A binder for this ubiquitin-like domain-containing protein from Paenibacillaceae faces a mixed chemical problem. The site spans a strand, a helix and nearby loops, where nonpolar side chains lie among exposed backbone groups and charged residues. Covering the nonpolar surface displaces water, but any polar group buried along with it needs a new partner.

Target sequence: MIFLYVYEQGNPPALCLPVNPEDKWAEFKQVIGGLYKLNADEAKMTYFDEPFTPQDDRTLAELGIKHKGLLKIVG

Starting nanobody sequence: QVQLVESGGGSVQAGGSLRLSCAASGYTSGIYYMAWFRQAPGKGDERVAVIEIGSGITNYADSVKGRFTISQDNAKNTVYLQMNSLKPEDTALYYCASLTRTENGPLKFNWGQGTQVTVSS

Predicted complex (target, then binder):
Amino acid sequence: MIFLYVYEQGNPPALCLPVNPEDKWAEFKQVIGGLYKLNADEAKMTYFDEPFTPQDDRTLAELGIKHKGLLKIVG
Amino acid sequence: QVQLVESGGGSVQAGGSLRLSCAASGYTSGIYYMAWFRQAPGKGDERVAVIEIGSGITNYADSVKGRFTISQDNAKNTVYLQMNSLKPEDTALYYCASLTRTENGPLKFNWGQGTQVTVSS
Repeated sequence: MIFLYVYEQGNPPALCLPVNPEDKWAEFKQVIGGLYKLNADEAKMTYFDEPFTPQDDRTLAELGIKHKGLLKIVG
Repeated sequence: QVQLVESGGGSVQAGGSLRLSCAASGYTSGIYYMAWFRQAPGKGDERVAVIEIGSGITNYADSVKGRFTISQDNAKNTVYLQMNSLKPEDTALYYCASLTRTENGPLKFNWGQGTQVTVSS
């Protein structure tokens, strides 16, 4: 289990989510969609301010997400 | 499975106050966050307030800062939304949500059915 900070641009502060590195993006994106009431497939995201383009079949670990990472929803 | 039940909605005049409650039941030991959302006619949903369970850290939408307060009663698995200085634009269906996780399961987002708040000018 690792902690991932999720932040929506203009809506501070970040939320600290406990995630498993083996979780698939397909599952995790549903949490993002519900939490922020958005379509996660259409949302623009960054990870530590770098463009982040996830794929449903990749795990959080395979996408490079690490403990205390910062995932931002920027549009 | 977590079930969320809201109460405390109703009609008030502008400038008035209401206190909403959200009681969680079922598998409540895995709740990390609870939040209040609102859905007004012709608008998308707005996340109004969030509280991190345990720590008590809170977050508010700019539209309600200084007027609304989220709080928790961990012994009863209940969160509250104190709404002061209400405005007609606060009229909405208010519903609570939880972010939960079982020990070996994925994060899950759950929500209740809501309670109506109507603010008259």

Residues are numbered sequentially along each chain, not by an antibody scheme. All structures here are models, and every verdict on binding is a prediction drawn from the modeled interface, not a measurement.

At the start, the binder's CDR1 lies against the target's strand at L15 to P18, while CDR3 reaches helix residues F28, V31, G34 and L35. The binder's framework also takes part, with D45 forming a salt bridge to target K37.

## Design 1: R101K

Binder R101, in CDR3, only grazes target M1, P18 and N20. With lysine here, the design is expected to be a stronger binder and becomes the best design so far. K101 packs against M1, P18 and V19 and hydrogen-bonds to N20, which also gains a bond to the backbone of binder G105. The slimmer lysine probably fits where arginine's broad tip cannot.

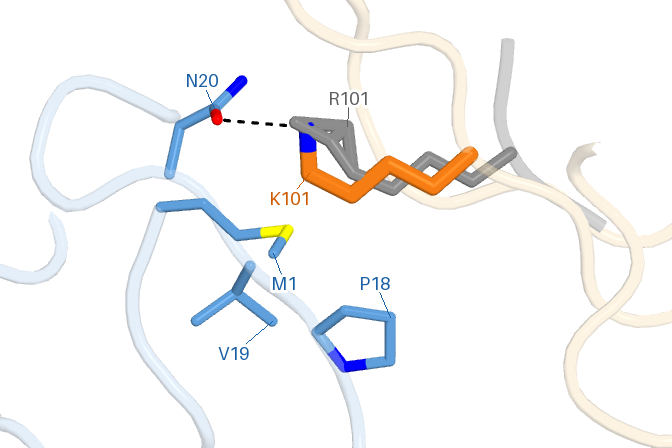
R101K beside target M1, P18, V19 and N20, with the old side chain gray, the new one orange and target residues blue. Throughout, dashed lines are the polar contacts of just the one model drawn; the text goes by what most predictions agree on, which may be fewer bonds.

## Design 2: Y33W

In CDR1, binder Y33 rests on target L15, C16 and L17 and hydrogen-bonds to the C16 backbone. Tryptophan is expected to give a far weaker binder. No reliable pose emerges, but the larger ring may crowd the strand.

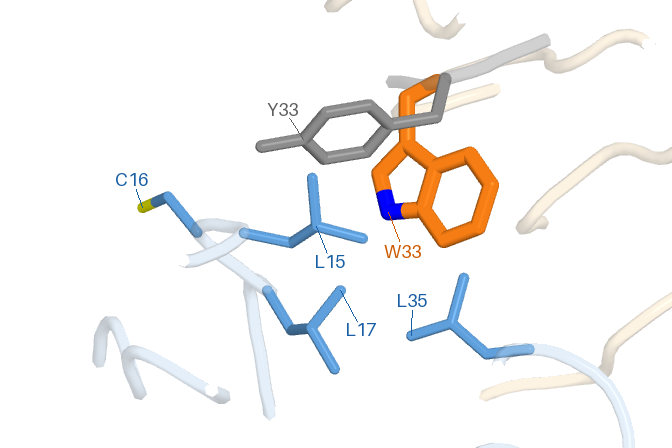
Y33W with target L15, C16, L17 and L35.

## Design 3: N104P

Binder N104, in CDR3, scarcely reaches target N20. Proline leaves predicted binding about the same and is not kept. P104 hydrogen-bonds to N20 through its backbone, suggesting that the side chain matters little.

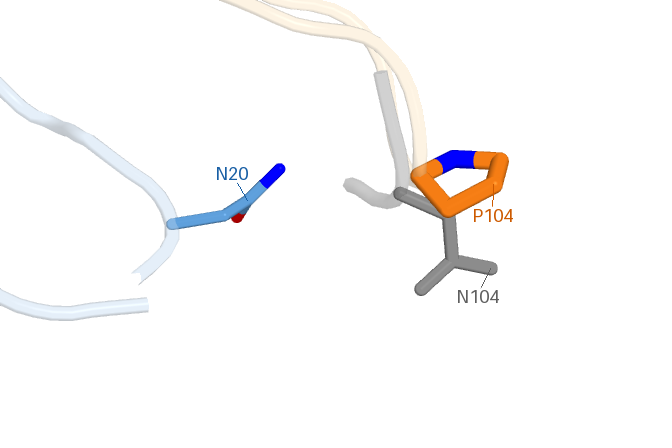
N104P near target N20.

## Design 4: L107K

Binder L107, also in CDR3, sits against target L17, P18 and V31. The lysine variant is expected to bind more weakly. Its pose is uncertain, although burying a charge among these nonpolar residues would plausibly be costly.

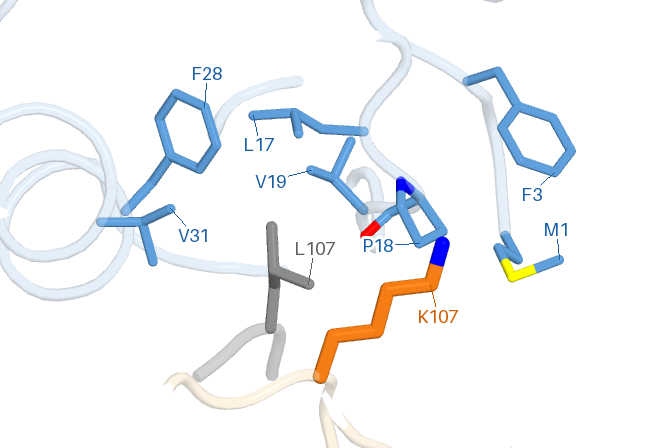
L107K laid onto the earlier design's pose, with target residues including L17, P18, F28 and V31.

## Design 5: Y32F

Binder Y32, in CDR1, packs against target P18, and phenylalanine removes only its hydroxyl. A weaker binder is expected. F32 touches both L17 and P18, while binder L107 trades P18 for F28. The hydroxyl may help position the ring, though the contacts do not show how.

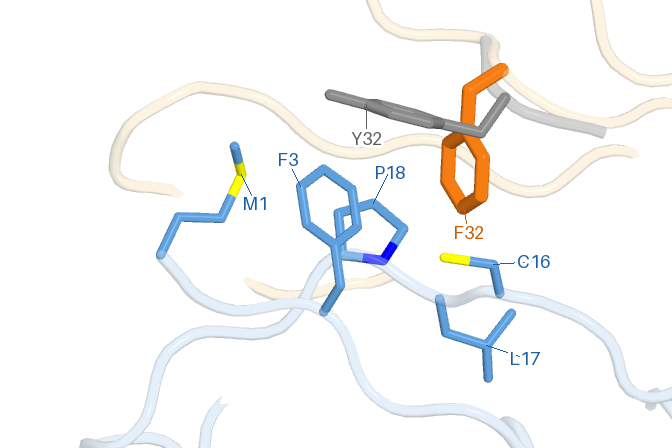
Y32F with target M1, F3, C16, L17 and P18.

## Design 6: Y33V

Valine replaces binder Y33, the ring that covers target L15 to L17 and bonds to the C16 backbone. This design is expected to be a far stronger binder, and it becomes the best design so far, carrying R101K/Y33V. V33 merely brushes L17, but binder E52 now packs against C16 and hydrogen-bonds to its backbone. Together with the tryptophan result, this suggests that a bulky ring obstructs a better fit along the strand.

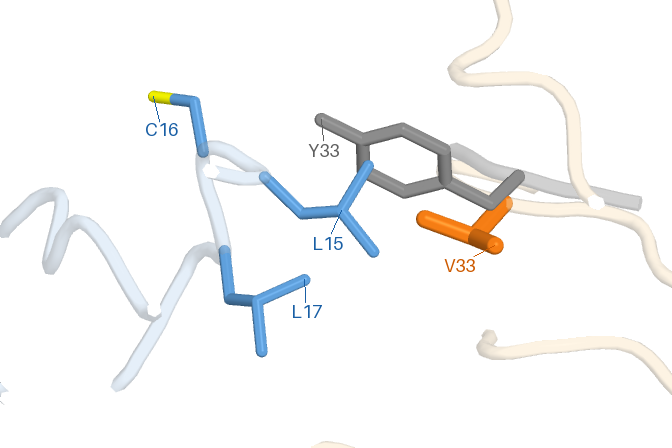
Y33V against target L15, C16 and L17.

## Design 7: N59F

Binder N59, in CDR2, now hydrogen-bonds to the backbone of target P12. With phenylalanine, the design is expected to be a weaker binder. F59 packs against P13 but cannot make that bond, and binder I57 and E52 lose their packing on P13 and C16. The ring seems to disturb its neighbors while sacrificing a polar contact.

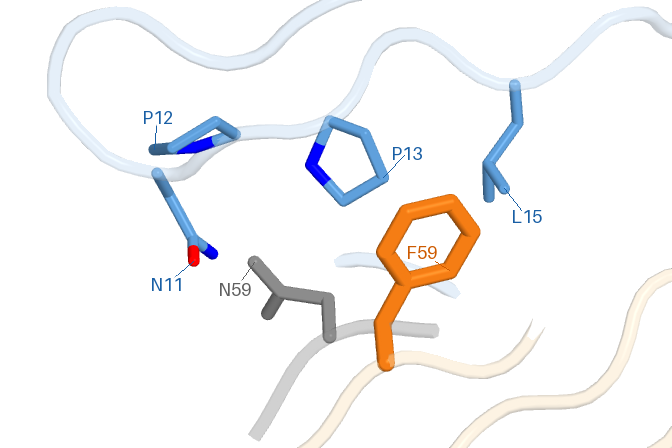
N59F beside target N11, P12, P13 and L15.

## Design 8: P106E

Binder P106, in CDR3, leans on E27 of the target's helix. Glutamate here is expected to make a much weaker binder. The model finds no trustworthy pose. Losing proline's rigidity may unsettle the loop, and target D23 and E27 could also repel the new charge.

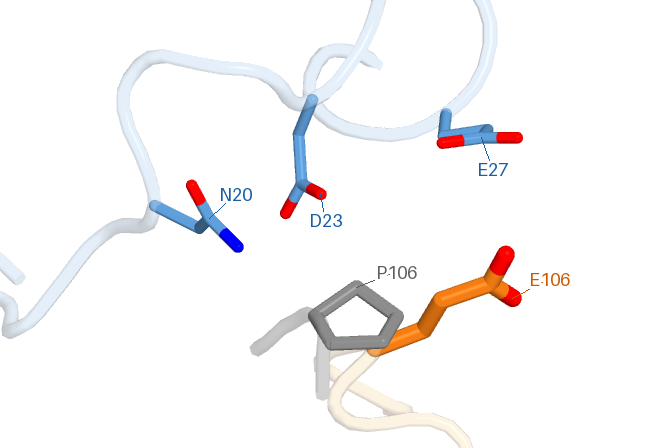
P106E near target N20, D23 and E27.

## Design 9: P106L

Leucine offers an uncharged replacement for the same proline against target E27. The prediction is a far weaker binder. L106 hardly reaches D23 and E27, while binder L99 loses target L35 and binder K101 loses P18. Charge cannot explain both results at this position, so proline probably holds CDR3 in shape.

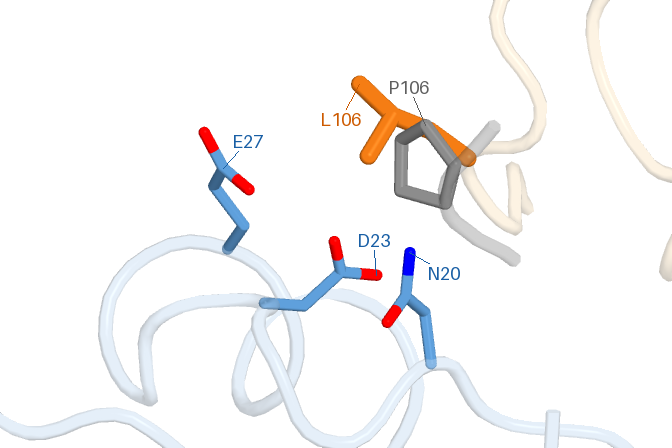
P106L near target N20, D23 and E27.

## Design 10: N104Q

In the best design so far, binder N104 bonds to target N20 through its backbone. Glutamine is expected to bind about equally well and is not carried forward. The bond persists, as befits a contact that needs no particular side chain.

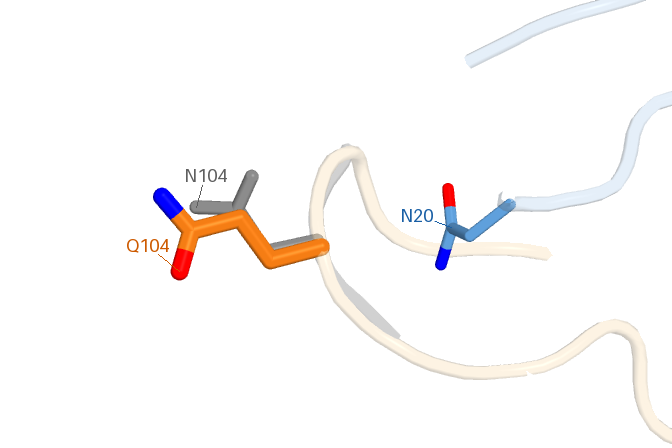
N104Q near target N20.

## Design 11: Y32L

Leucine takes the place of binder Y32, whose ring lies on target P18. The design is expected to be a far weaker binder. With no dependable pose, the cause is unclear, though aromatic rings often stack well on proline and leucine lacks their flat face.

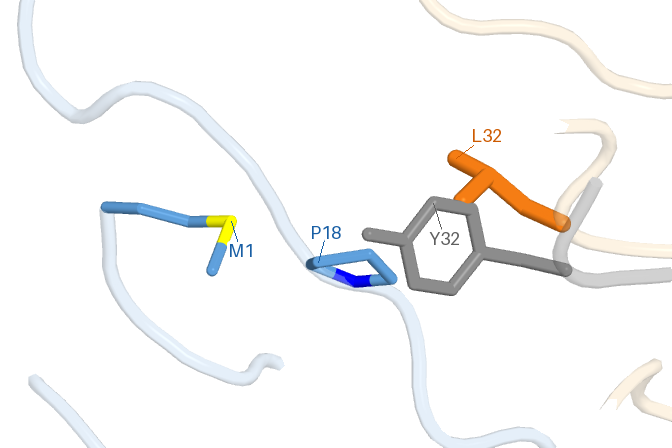
Y32L with target M1 and P18.

## Design 12: L99I

Binder L99, in CDR3, bridges target L17 on the strand and V31 and L35 on the helix. Isoleucine brings no clear change in predicted binding, so leucine stays. I99 keeps all three contacts, and this nonpolar patch appears to accept either shape.

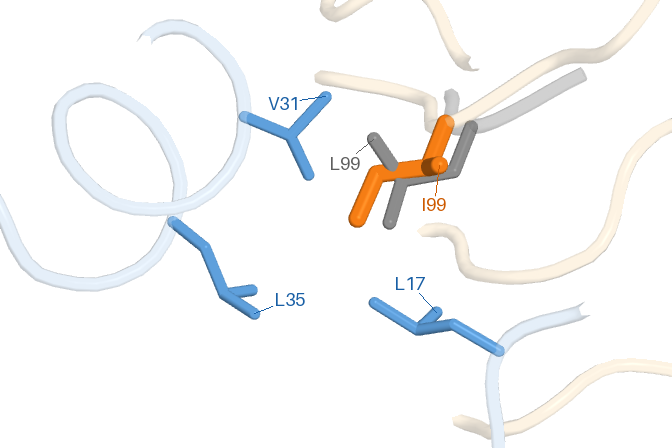
L99I against target L17, V31 and L35.

## Design 13: Y32K

Lysine puts a flexible, charged chain where binder Y32 meets target P18. The result is expected to be a weaker binder. K32 still touches P18, but binder L99 loses target L17 and binder K101 loses M1. Tyrosine may therefore help support the neighboring CDR3.

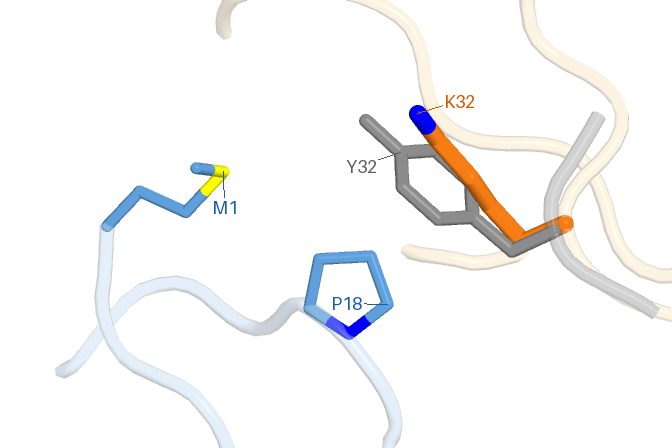
Y32K with target M1 and P18.

## Design 14: T58I

Binder T58, in CDR2, makes only glancing contact with target P13. Predicted binding is essentially unchanged with isoleucine, which is not kept. I58 stays just as peripheral, so its extra nonpolar surface probably has little to cover.

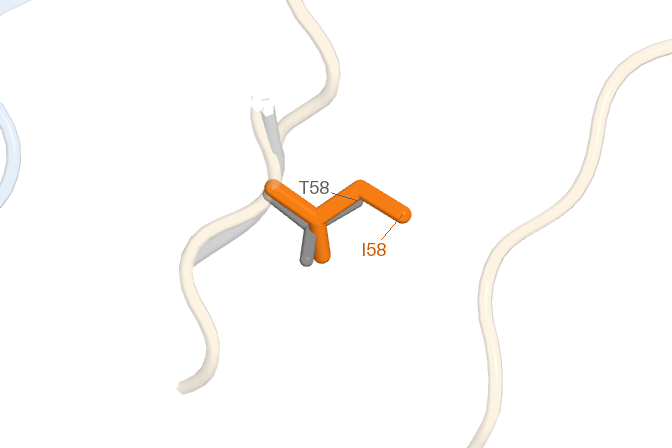
T58I, with no target residue close enough to be drawn.

## Design 15: F109I

Binder F109, in CDR3, lies on the target's helix at G34 and L35. With isoleucine, a far stronger binder is expected, and R101K/Y33V/F109I becomes the best design so far. I109 keeps both contacts, while binder W111 gains packing on G34 and binder Y95 hydrogen-bonds to target K37. Glycine leaves the helix surface exposed, and the smaller isoleucine probably lets the framework settle closer to it.

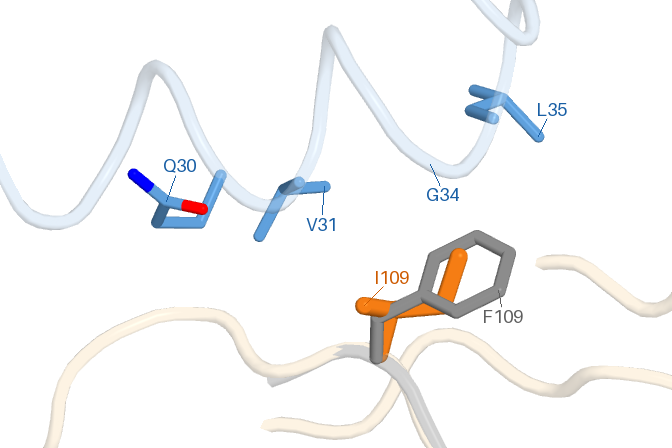
F109I against target Q30, V31, G34 and L35.

## Design 16: Y32L

Leucine again replaces binder Y32 over target P18, now with I109 present. This design is expected to be a weaker binder. L32 still meets P18, but binder L107 loses that contact, E52 loses its packing on target C16, and N104 loses its bond to target N20. These scattered losses suggest that tyrosine helps seat the surrounding loops.

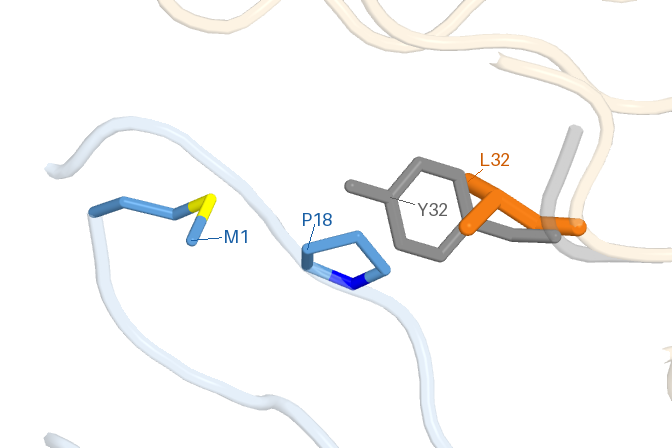
Y32L in the design carrying I109, with target M1 and P18.

## What the target wants

The best design overall is design 15, R101K/Y33V/F109I. It has a confidently modeled interface and is expected to be a far stronger binder than the starting nanobody.

Final sequence: QVQLVESGGGSVQAGGSLRLSCAASGYTSGIYVMAWFRQAPGKGDERVAVIEIGSGITNYADSVKGRFTISQDNAKNTVYLQMNSLKPEDTALYYCASLTKTENGPLKINWGQGTQVTVSS

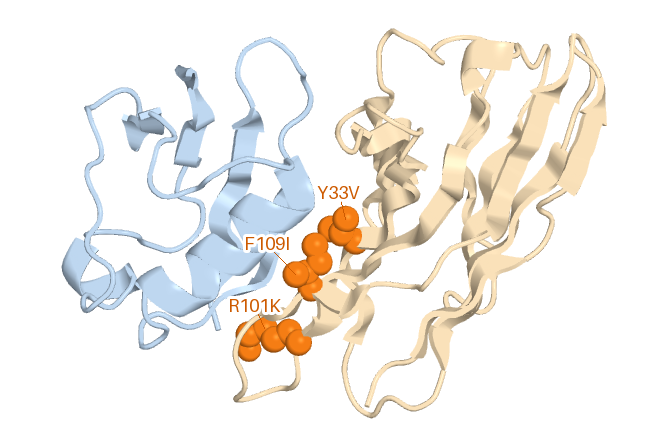
The whole final complex, with the target pale blue, the binder pale orange and side chains that differ from the start as orange spheres.

The predictions favor aliphatic side chains over the target's nonpolar center: leucine or isoleucine at binder position 99 against L17, V31 and L35, leucine at 107 against L17, P18 and V31, and isoleucine at 109 against G34 and L35. They also favor tyrosine at 32 on target P18, a small valine at 33 and proline at 106.

Polar contacts surround this center. Binder K101 bonds to target N20, and binder E52, N59 and R47 bond to the target's backbone at C16, P12 and L35. Binder D45 and Y95 hold target K37. Of these, only positions 59 and 101 are tested by substitution. Binder positions 58 and 104 tolerate the changes tried.

The models argue against aromatic bulk at 33, 59 and 109, lysine at 107, and replacing Y32 or P106. The largest predicted gains come from smaller side chains that appear to let their neighbors reach the target.